# Substitutions in a minibinder against a glycosyl hydrolase

The target was a glycosyl hydrolase from Eurotiomycetidae.

Target sequence: MGAPVELLHNEKDDGPVVEAPSIARAPHGRYFLFFSSHCYSSPYYDLKYASAETLRGPYTRARRALLKTGDFGLSAPGGATVSADGSRMVFHADCGRQSAWKRCMYVAGLAMGSESGIKSNVHLGSLSGAL

Starting minibinder: MKIKIYVFESKKGEIHAMAVQVKDGKEYAKPSAPLTDESFEAALKDFSKLEPPFGPLEDVLKL

This is the structural model for those sequences.
């Protein structure tokens, strides 16, 4: 069992929390760490990412969130689990714009690009269920 | 407070991320799904995999 290695910690623009980490390795070998910042009860809940050449880092944060409120009509998207190659993710967001207390599940496709950005081919499907 | 994201290797040899927080001098964590194709399929079938509970760090490291 190897010792845990710190990849990153919350910074000012994350608010009080970073959570829901998920790691993928793109087909060309680069690692991507996905995570959410803020609380999901907040409109600032989002899906951020960072990338590294090696699993242990150092990780470089993308300049823009992958998903945030407003993108694709979503509200407070985050909490993702990503497939091992980074091609798909499942995440949660508010059920419609007026249902901030109820979370719905969504699936998106991702195109893993350079460290300066992931090009997302988001094809949203909702999953039944509330968190 | 400071929240840190770590990577670790489970007893099964699978790669996990986890978020770690300190509360009252003790460390608590929850793991992500492991870096495997099976983990994504499991999350699709069982929504609780997206929001696992926090537990003591030492218990999480025993995965």
């Amino acid at each position: 069992m190897g010792a845990p290695v710190e990849l990153l910690h919350n910074e000012k623009d994350d608010g009080p929390v970073v959570e829901a980490p998920s790691i993928a390795r793109a087909p060309h070998g680069r690692y991507f760490l996905f995570f959410s910042s803020h609380c999901y009860s907040s409109p600032y809940y989002d899906l951020k990412y960072a990338s590294a050449e090696t699993l242990r880092g150092p990780y470089t944060r993308a300049r823009r969130a992958l998903l945030k409120t407003g993108d694709f009509g979503l509200s407070a998207p985050g909490g993702a689990t990503v497939s091992a190659d980074g091609s798909r993710m499942v995440f949660h967001a508010d059920c419609g714009r007026q249902s901030a207390w109820k979370r719905c599940m969504y699936v998106a496709g991702l195109a893993m690009g350079s460290e300066s950005g992931i090009k997302s081919n988001v094809h949203l499907g909702s999953l039944s269920g509330a968190l | 407070m400071k929240i840190k994201i770590y990577v670790f290797e489970s007893k099964k040899g699978e790669i996990h991320a986890m978020a770690v927080q300190v509360k009252d001098g003790k460390e608590y964590a929850k793991p992500s799904a492991p870096l495997t194709d099976e983990s994504f399929e499991a999350a699709l079938k069982d929504f609780s995999k997206l929001e696992p509970p926090f537990g003591p760090l030492e218990d999480v490291l025993k995965l």

All structures and changes in binding described here were predicted by computation, and none was measured.

(1) I3V improved predicted binding over the starting design, and this mutant became the reference. Like isoleucine, the smaller valine in this binder loop lay against target Val18 and made backbone hydrogen bonds with target Asn10. The gain may have arisen elsewhere: binder Glu41 formed a salt bridge with target Arg88, and binder Leu44 and Phe47 reached target Val107 and His92, respectively.

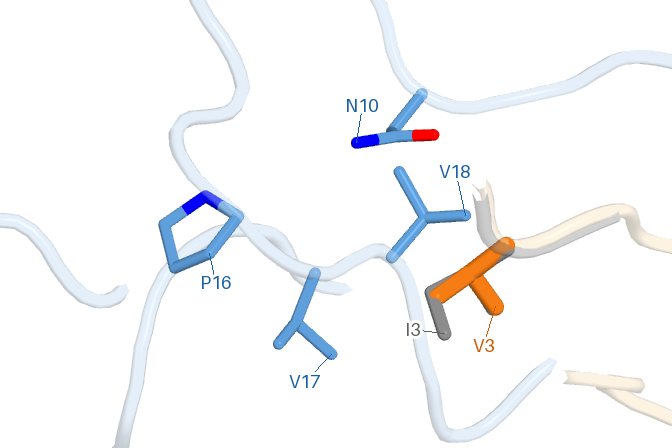
I3V beside target Asn10, Pro16, Val17 and Val18, with the old side chain gray, the new one orange and target residues blue. These views use one predicted model apiece and draw its polar contacts as dashes; the discussion ignores those that don't recur across predictions.

(2) E51H lowered predicted affinity. The binder's loop glutamate had hydrogen-bonded to target His92, whereas histidine only grazed target Ala20, Gly79 and Thr81. Losing that bond probably contributed, as may the loss of contact between binder Leu44 and target Val107.

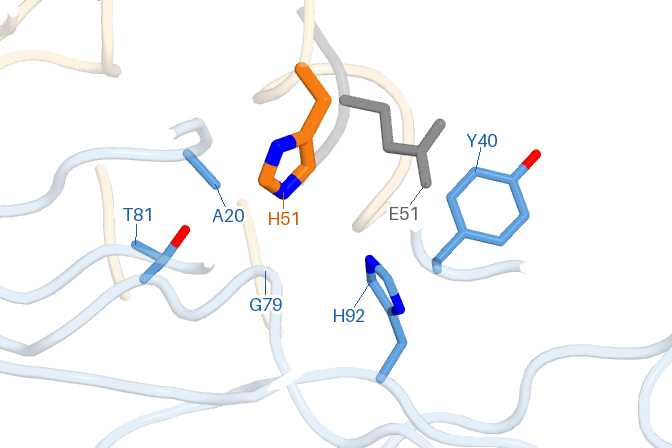
E51H with target Ala20, Gly79, Thr81 and His92.

(3) D59E, in the binder's second helix, was predicted to be deleterious. Neither acidic side chain touched the target steadily, so no direct contact explained the result. Elsewhere, binder Val7 and Glu9 lost their packing against target Met1.

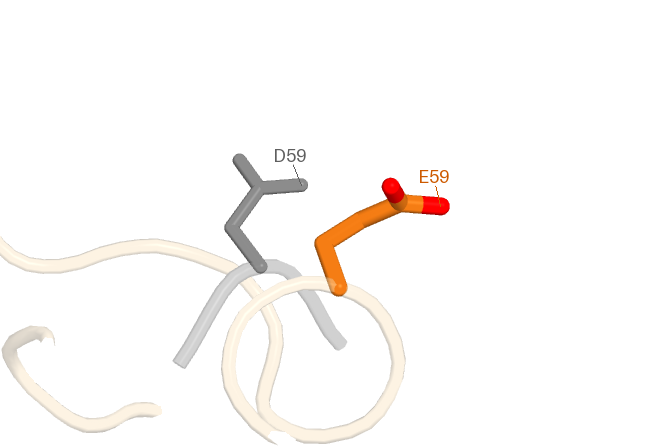
D59E, with no target residue near enough to draw.

(4) The L61W mutant was inferior by the score. Both leucine and tryptophan rested against target Pro4 from the second helix, so the larger ring found no new partner. Its bulk may have disturbed the surroundings, since binder Glu9 lost its hydrogen bond to the backbone of target Met1.

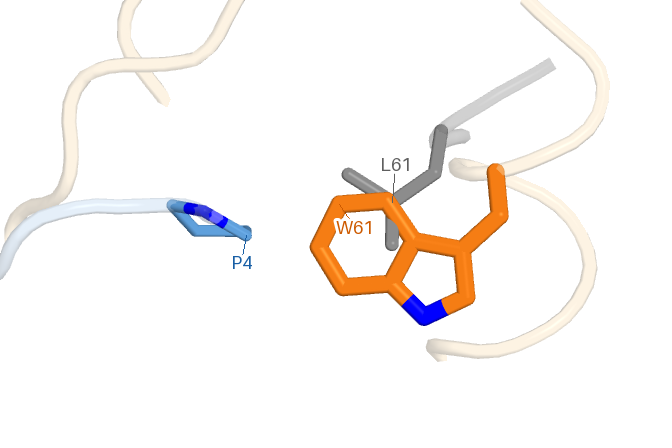
L61W next to target Pro4.

(5) With I5W and V7M together, the modelled interface deteriorated sharply. Both positions, in the binder's first strand, kept their backbone pairing with the target. Trp5 lost isoleucine's contact with target Pro21 and reached the polar His9 and Asn10, while Met7 exchanged target Met1 and Ile23 for Val5 and Arg56. Compact branched side chains probably fitted this hydrophobic surface better, although the effects of the two substitutions were not separated.

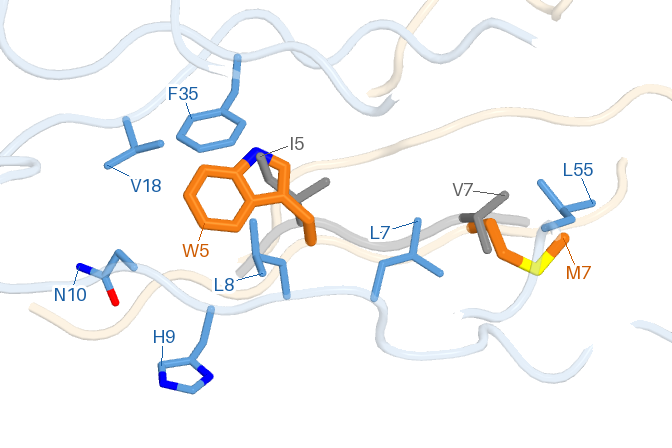
I5W and V7M among target Leu7, Leu8, His9, Asn10, Val18, Phe35 and Leu55.

(6) Predicted affinity rose with F54A, which joined I3V in the reference. This binder loop position had no steady target contact before or after removal of the aromatic ring, so the contacts left the gain unexplained.

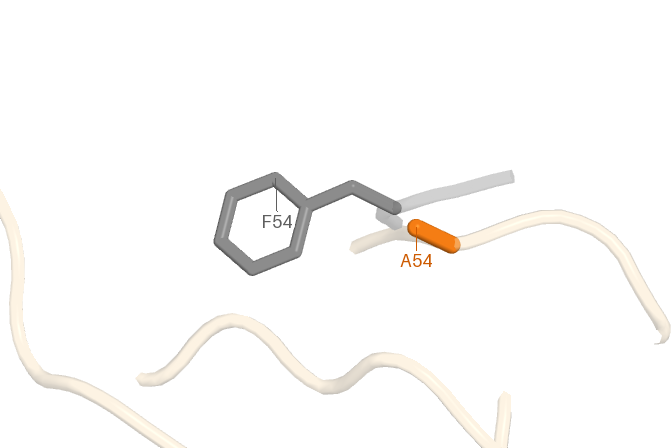
F54A, with no target residue within drawing range.

(7) Combining E41D and L44F in the binder's first helix reduced predicted binding. Aspartate, shorter than glutamate by one carbon, no longer formed the salt bridge with target Arg88. Phe44 kept leucine's contact with target Val107 and added Val90, but binder Phe40 lost target Thr81. Either the broken salt bridge or crowding by the new ring could have been responsible.

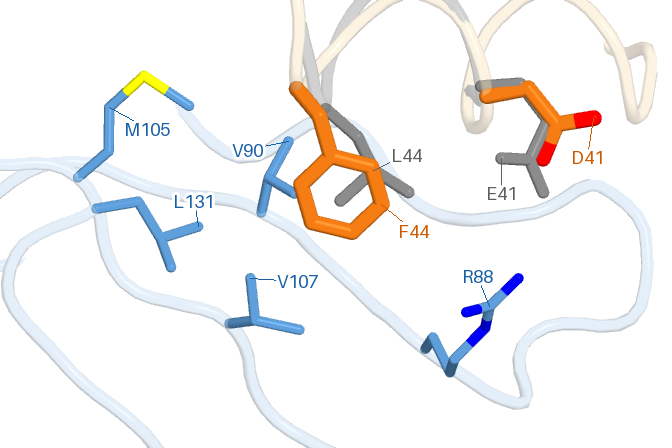
E41D and L44F near target Arg88, Val90, Met105 and Val107.

(8) V60A was predicted to be deleterious. Neither residue at this second-helix position engaged the target steadily, but binder Met18 lost contact with target Pro4. Valine may have supported the interface indirectly, through the binder's own fold.

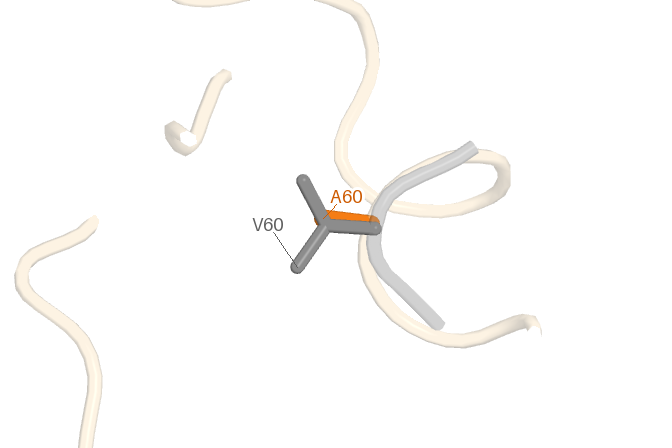
V60A, with no target residue close enough to show.

(9) L44P caused a steep fall in predicted affinity. Proline touched target Met105 in place of Val107, and the binder's strands were also affected, with Val7 losing target Ile23 and Met18 losing target Pro4. Proline lacks the backbone amide hydrogen used in helical hydrogen bonds, so it may have distorted the first helix and shifted the binder.

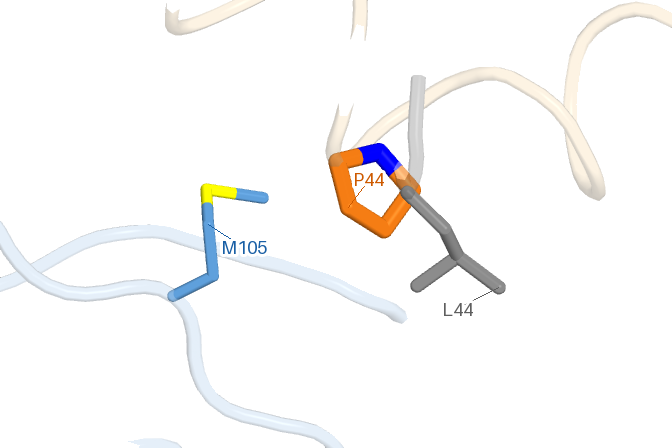
L44P near target Met105, with the old binder superimposed on the new pose.

(10) Predicted binding was reduced by K4N. In the binder's first strand, lysine had formed a salt bridge with target Glu6 and lain alongside target His9. The shorter, neutral asparagine still touched Glu6 but lost both of those interactions, suggesting that charge and reach mattered here.

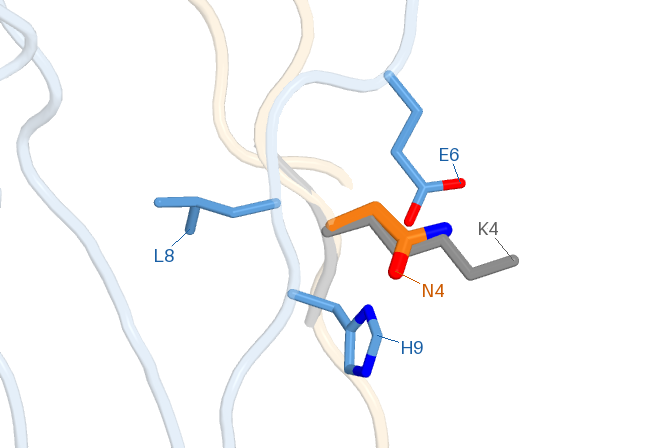
K4N opposite target Glu6, Leu8 and His9.

(11) The modelled interface deteriorated with A19Y, in the binder's second strand. Alanine had only brushed target Val18, Glu19 and Pro21, whereas tyrosine settled against Glu19, and further contacts appeared elsewhere. These additions did not account for the decline, though the ring may have been too large for the space.

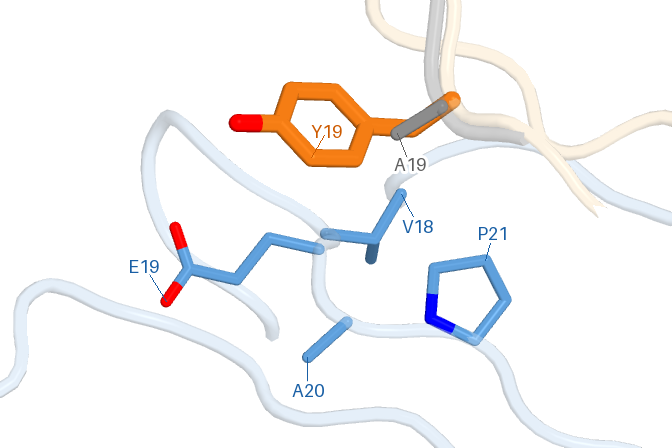
A19Y facing target Val18, Glu19, Ala20 and Pro21.

(12) The mutant carrying V3N and K4N was inferior by the score. Binder Asn3 stayed paired with the backbone of target Asn10, but traded target Val18 for contact with Val17 and a hydrogen bond to the Pro16 backbone. Binder Asn4 again lacked the salt bridge with target Glu6. Because K4N had been unfavorable alone, the effect of V3N remained uncertain.

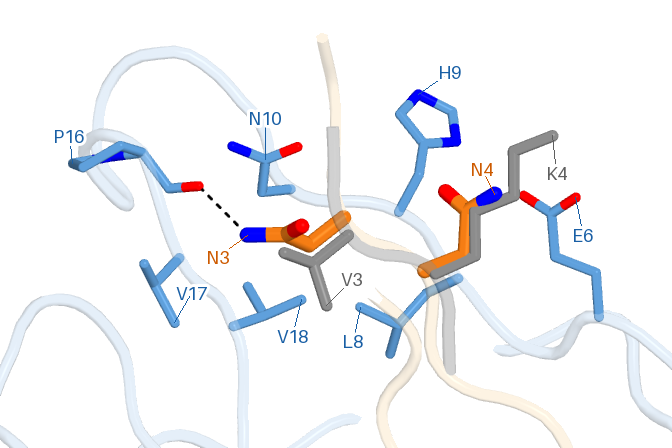
V3N and K4N with target Glu6, His9, Asn10, Pro16, Val17 and Val18.

(13) K2N with L44M left predicted binding essentially unchanged, and the reference was retained. Binder Asn2 lost lysine's contact with target His9, and binder Met1 lost its hydrogen bond to target Asn10. Met44, flexible and hydrophobic, kept target Val107 and added Val90. The substitutions may each have been neutral, or their effects may have cancelled.

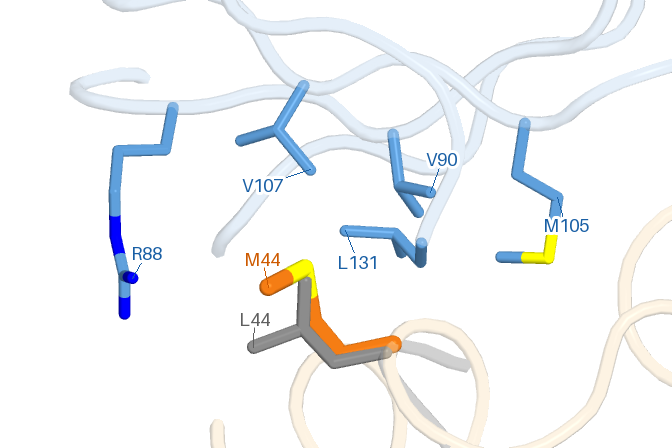
L44M near target Arg88, Val90, Met105 and Val107.

(14) H16R and L50I were together predicted to be beneficial, and both entered the reference. Position 16, in the binder's second strand, had no steady target contact as either residue, and loop position 50 gained only a glancing approach to target Thr81. Binder Ile15 and Leu61 lost their packing against target Leu55 and Pro4, respectively. The contacts did not explain the improvement, and neither substitution could be credited alone.

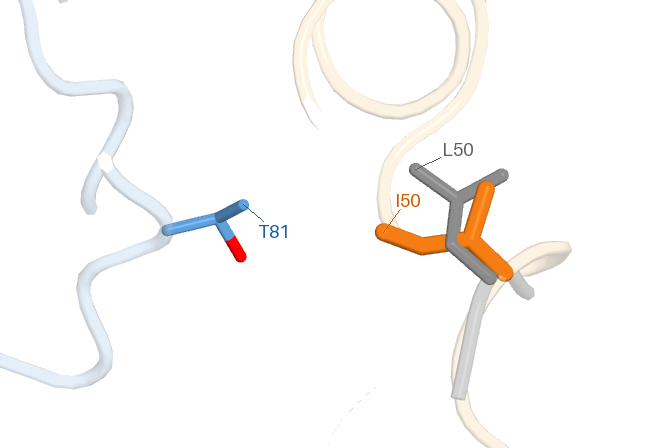
L50I near target Thr81.

(15) With Y6E and A43L, predicted binding was greatly reduced. In the first strand, binder Glu6 touched target Pro4, Val5 and Glu6 as tyrosine had, but it placed a negative charge beside the target's glutamate, whose salt bridge with binder Lys4 disappeared. In the first helix, Leu43 kept target Thr81 and added Val90. Repulsion and loss of the aromatic surface were plausible causes, although a cost from A43L could not be excluded.

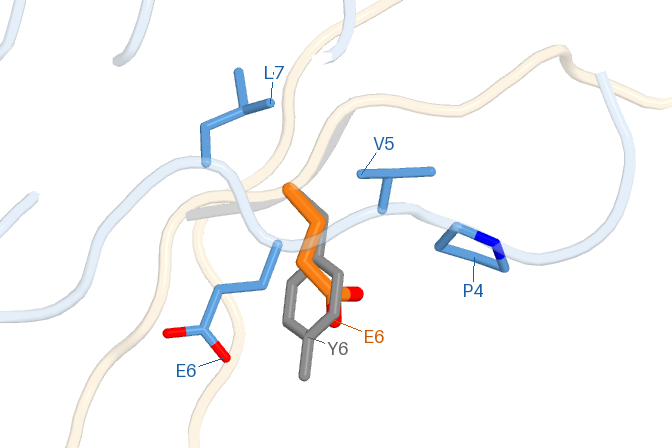
Y6E beside target Pro4, Val5, Glu6 and Leu7.

(16) Predicted affinity fell with L44A. Alanine lost leucine's contact with target Val107 and only skimmed Val90 and Met105, while binder Phe40 lost target Thr81. Together with the earlier mutants at this position, this suggested a preference for a medium-sized hydrophobic side chain compatible with a helix.

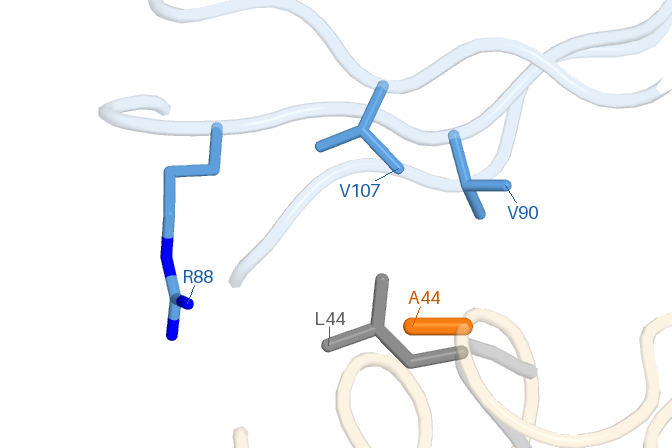
L44A with target Arg88, Val90 and Val107.

(17) L61S was predicted to be strongly deleterious. In this reference, binder Leu61 had only marginal contact with target Pro4, and serine had no steady contact, a difference that seemed too small to explain the result. Contacts shifted elsewhere, with binder Val7 losing target Ile23 and gaining Arg56. Since tryptophan had also been unfavorable here, leucine may have had the size and hydrophobicity to hold the binder in shape.

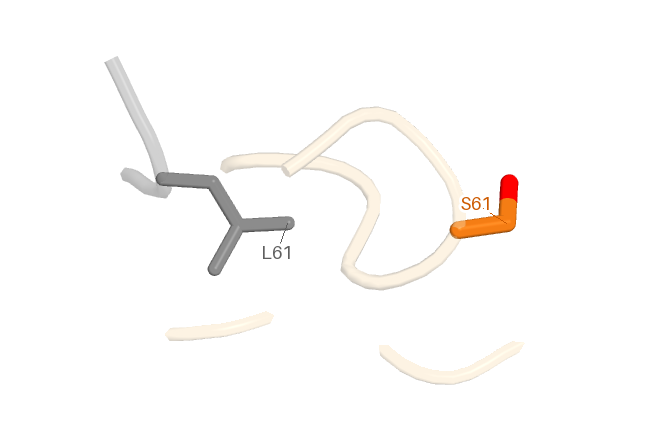
L61S, with the old binder superimposed on the new pose and no target residue near enough to draw.

The best design was mutant 14, which carried I3V, H16R, L50I and F54A. It was far superior to the starting design by the score, and its interface was predicted with confidence.

Final minibinder: MKVKIYVFESKKGEIRAMAVQVKDGKEYAKPSAPLTDESFEAALKDFSKIEPPAGPLEDVLKL

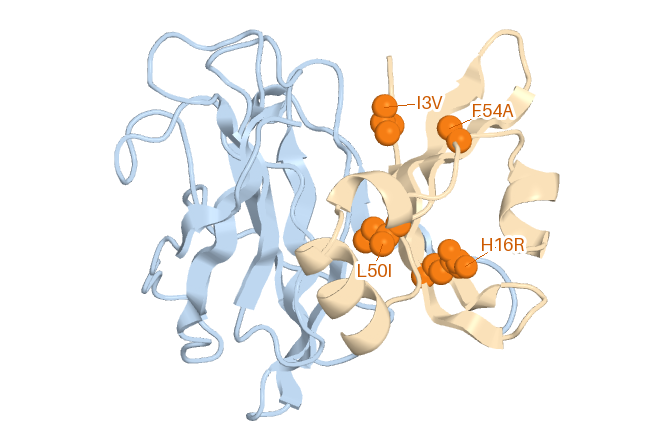
The final complex, with the target pale blue, the binder pale orange and side chains that differ from the start as orange spheres.

The predictions favored a binder whose residues 3, 5 and 7 paired backbone to backbone with the target segment from Val5 to Asn10. Compact branched side chains suited these positions: Val3 against target Val18, Ile5 against target Leu8, Val18, Pro21, Leu33 and Phe35, and Val7 against target Leu7, Ile23 and Leu55. Between them, binder Lys4 supplied a positive charge for target Glu6, and binder Tyr6 an uncharged aromatic surface.

A second patch centered on the binder's first helix. Binder Phe40 and the loop residue Phe47, neither of which was varied, covered the region around target Val90. Here the predictions favored an acidic side chain at 41 long enough to reach target Arg88, and leucine, or possibly methionine, at 44 against target Val107. Outside the main contacts, they preferred binder Ala19, Glu51, Ala54, Asp59, Val60 and Leu61, and Arg16 together with Ile50, over the alternatives tried.

The largest predicted losses marked what to avoid in the binder: larger side chains at 5 and 7 together, an acid at 6 combined with leucine at 43, proline at 44, and a small polar residue at 61.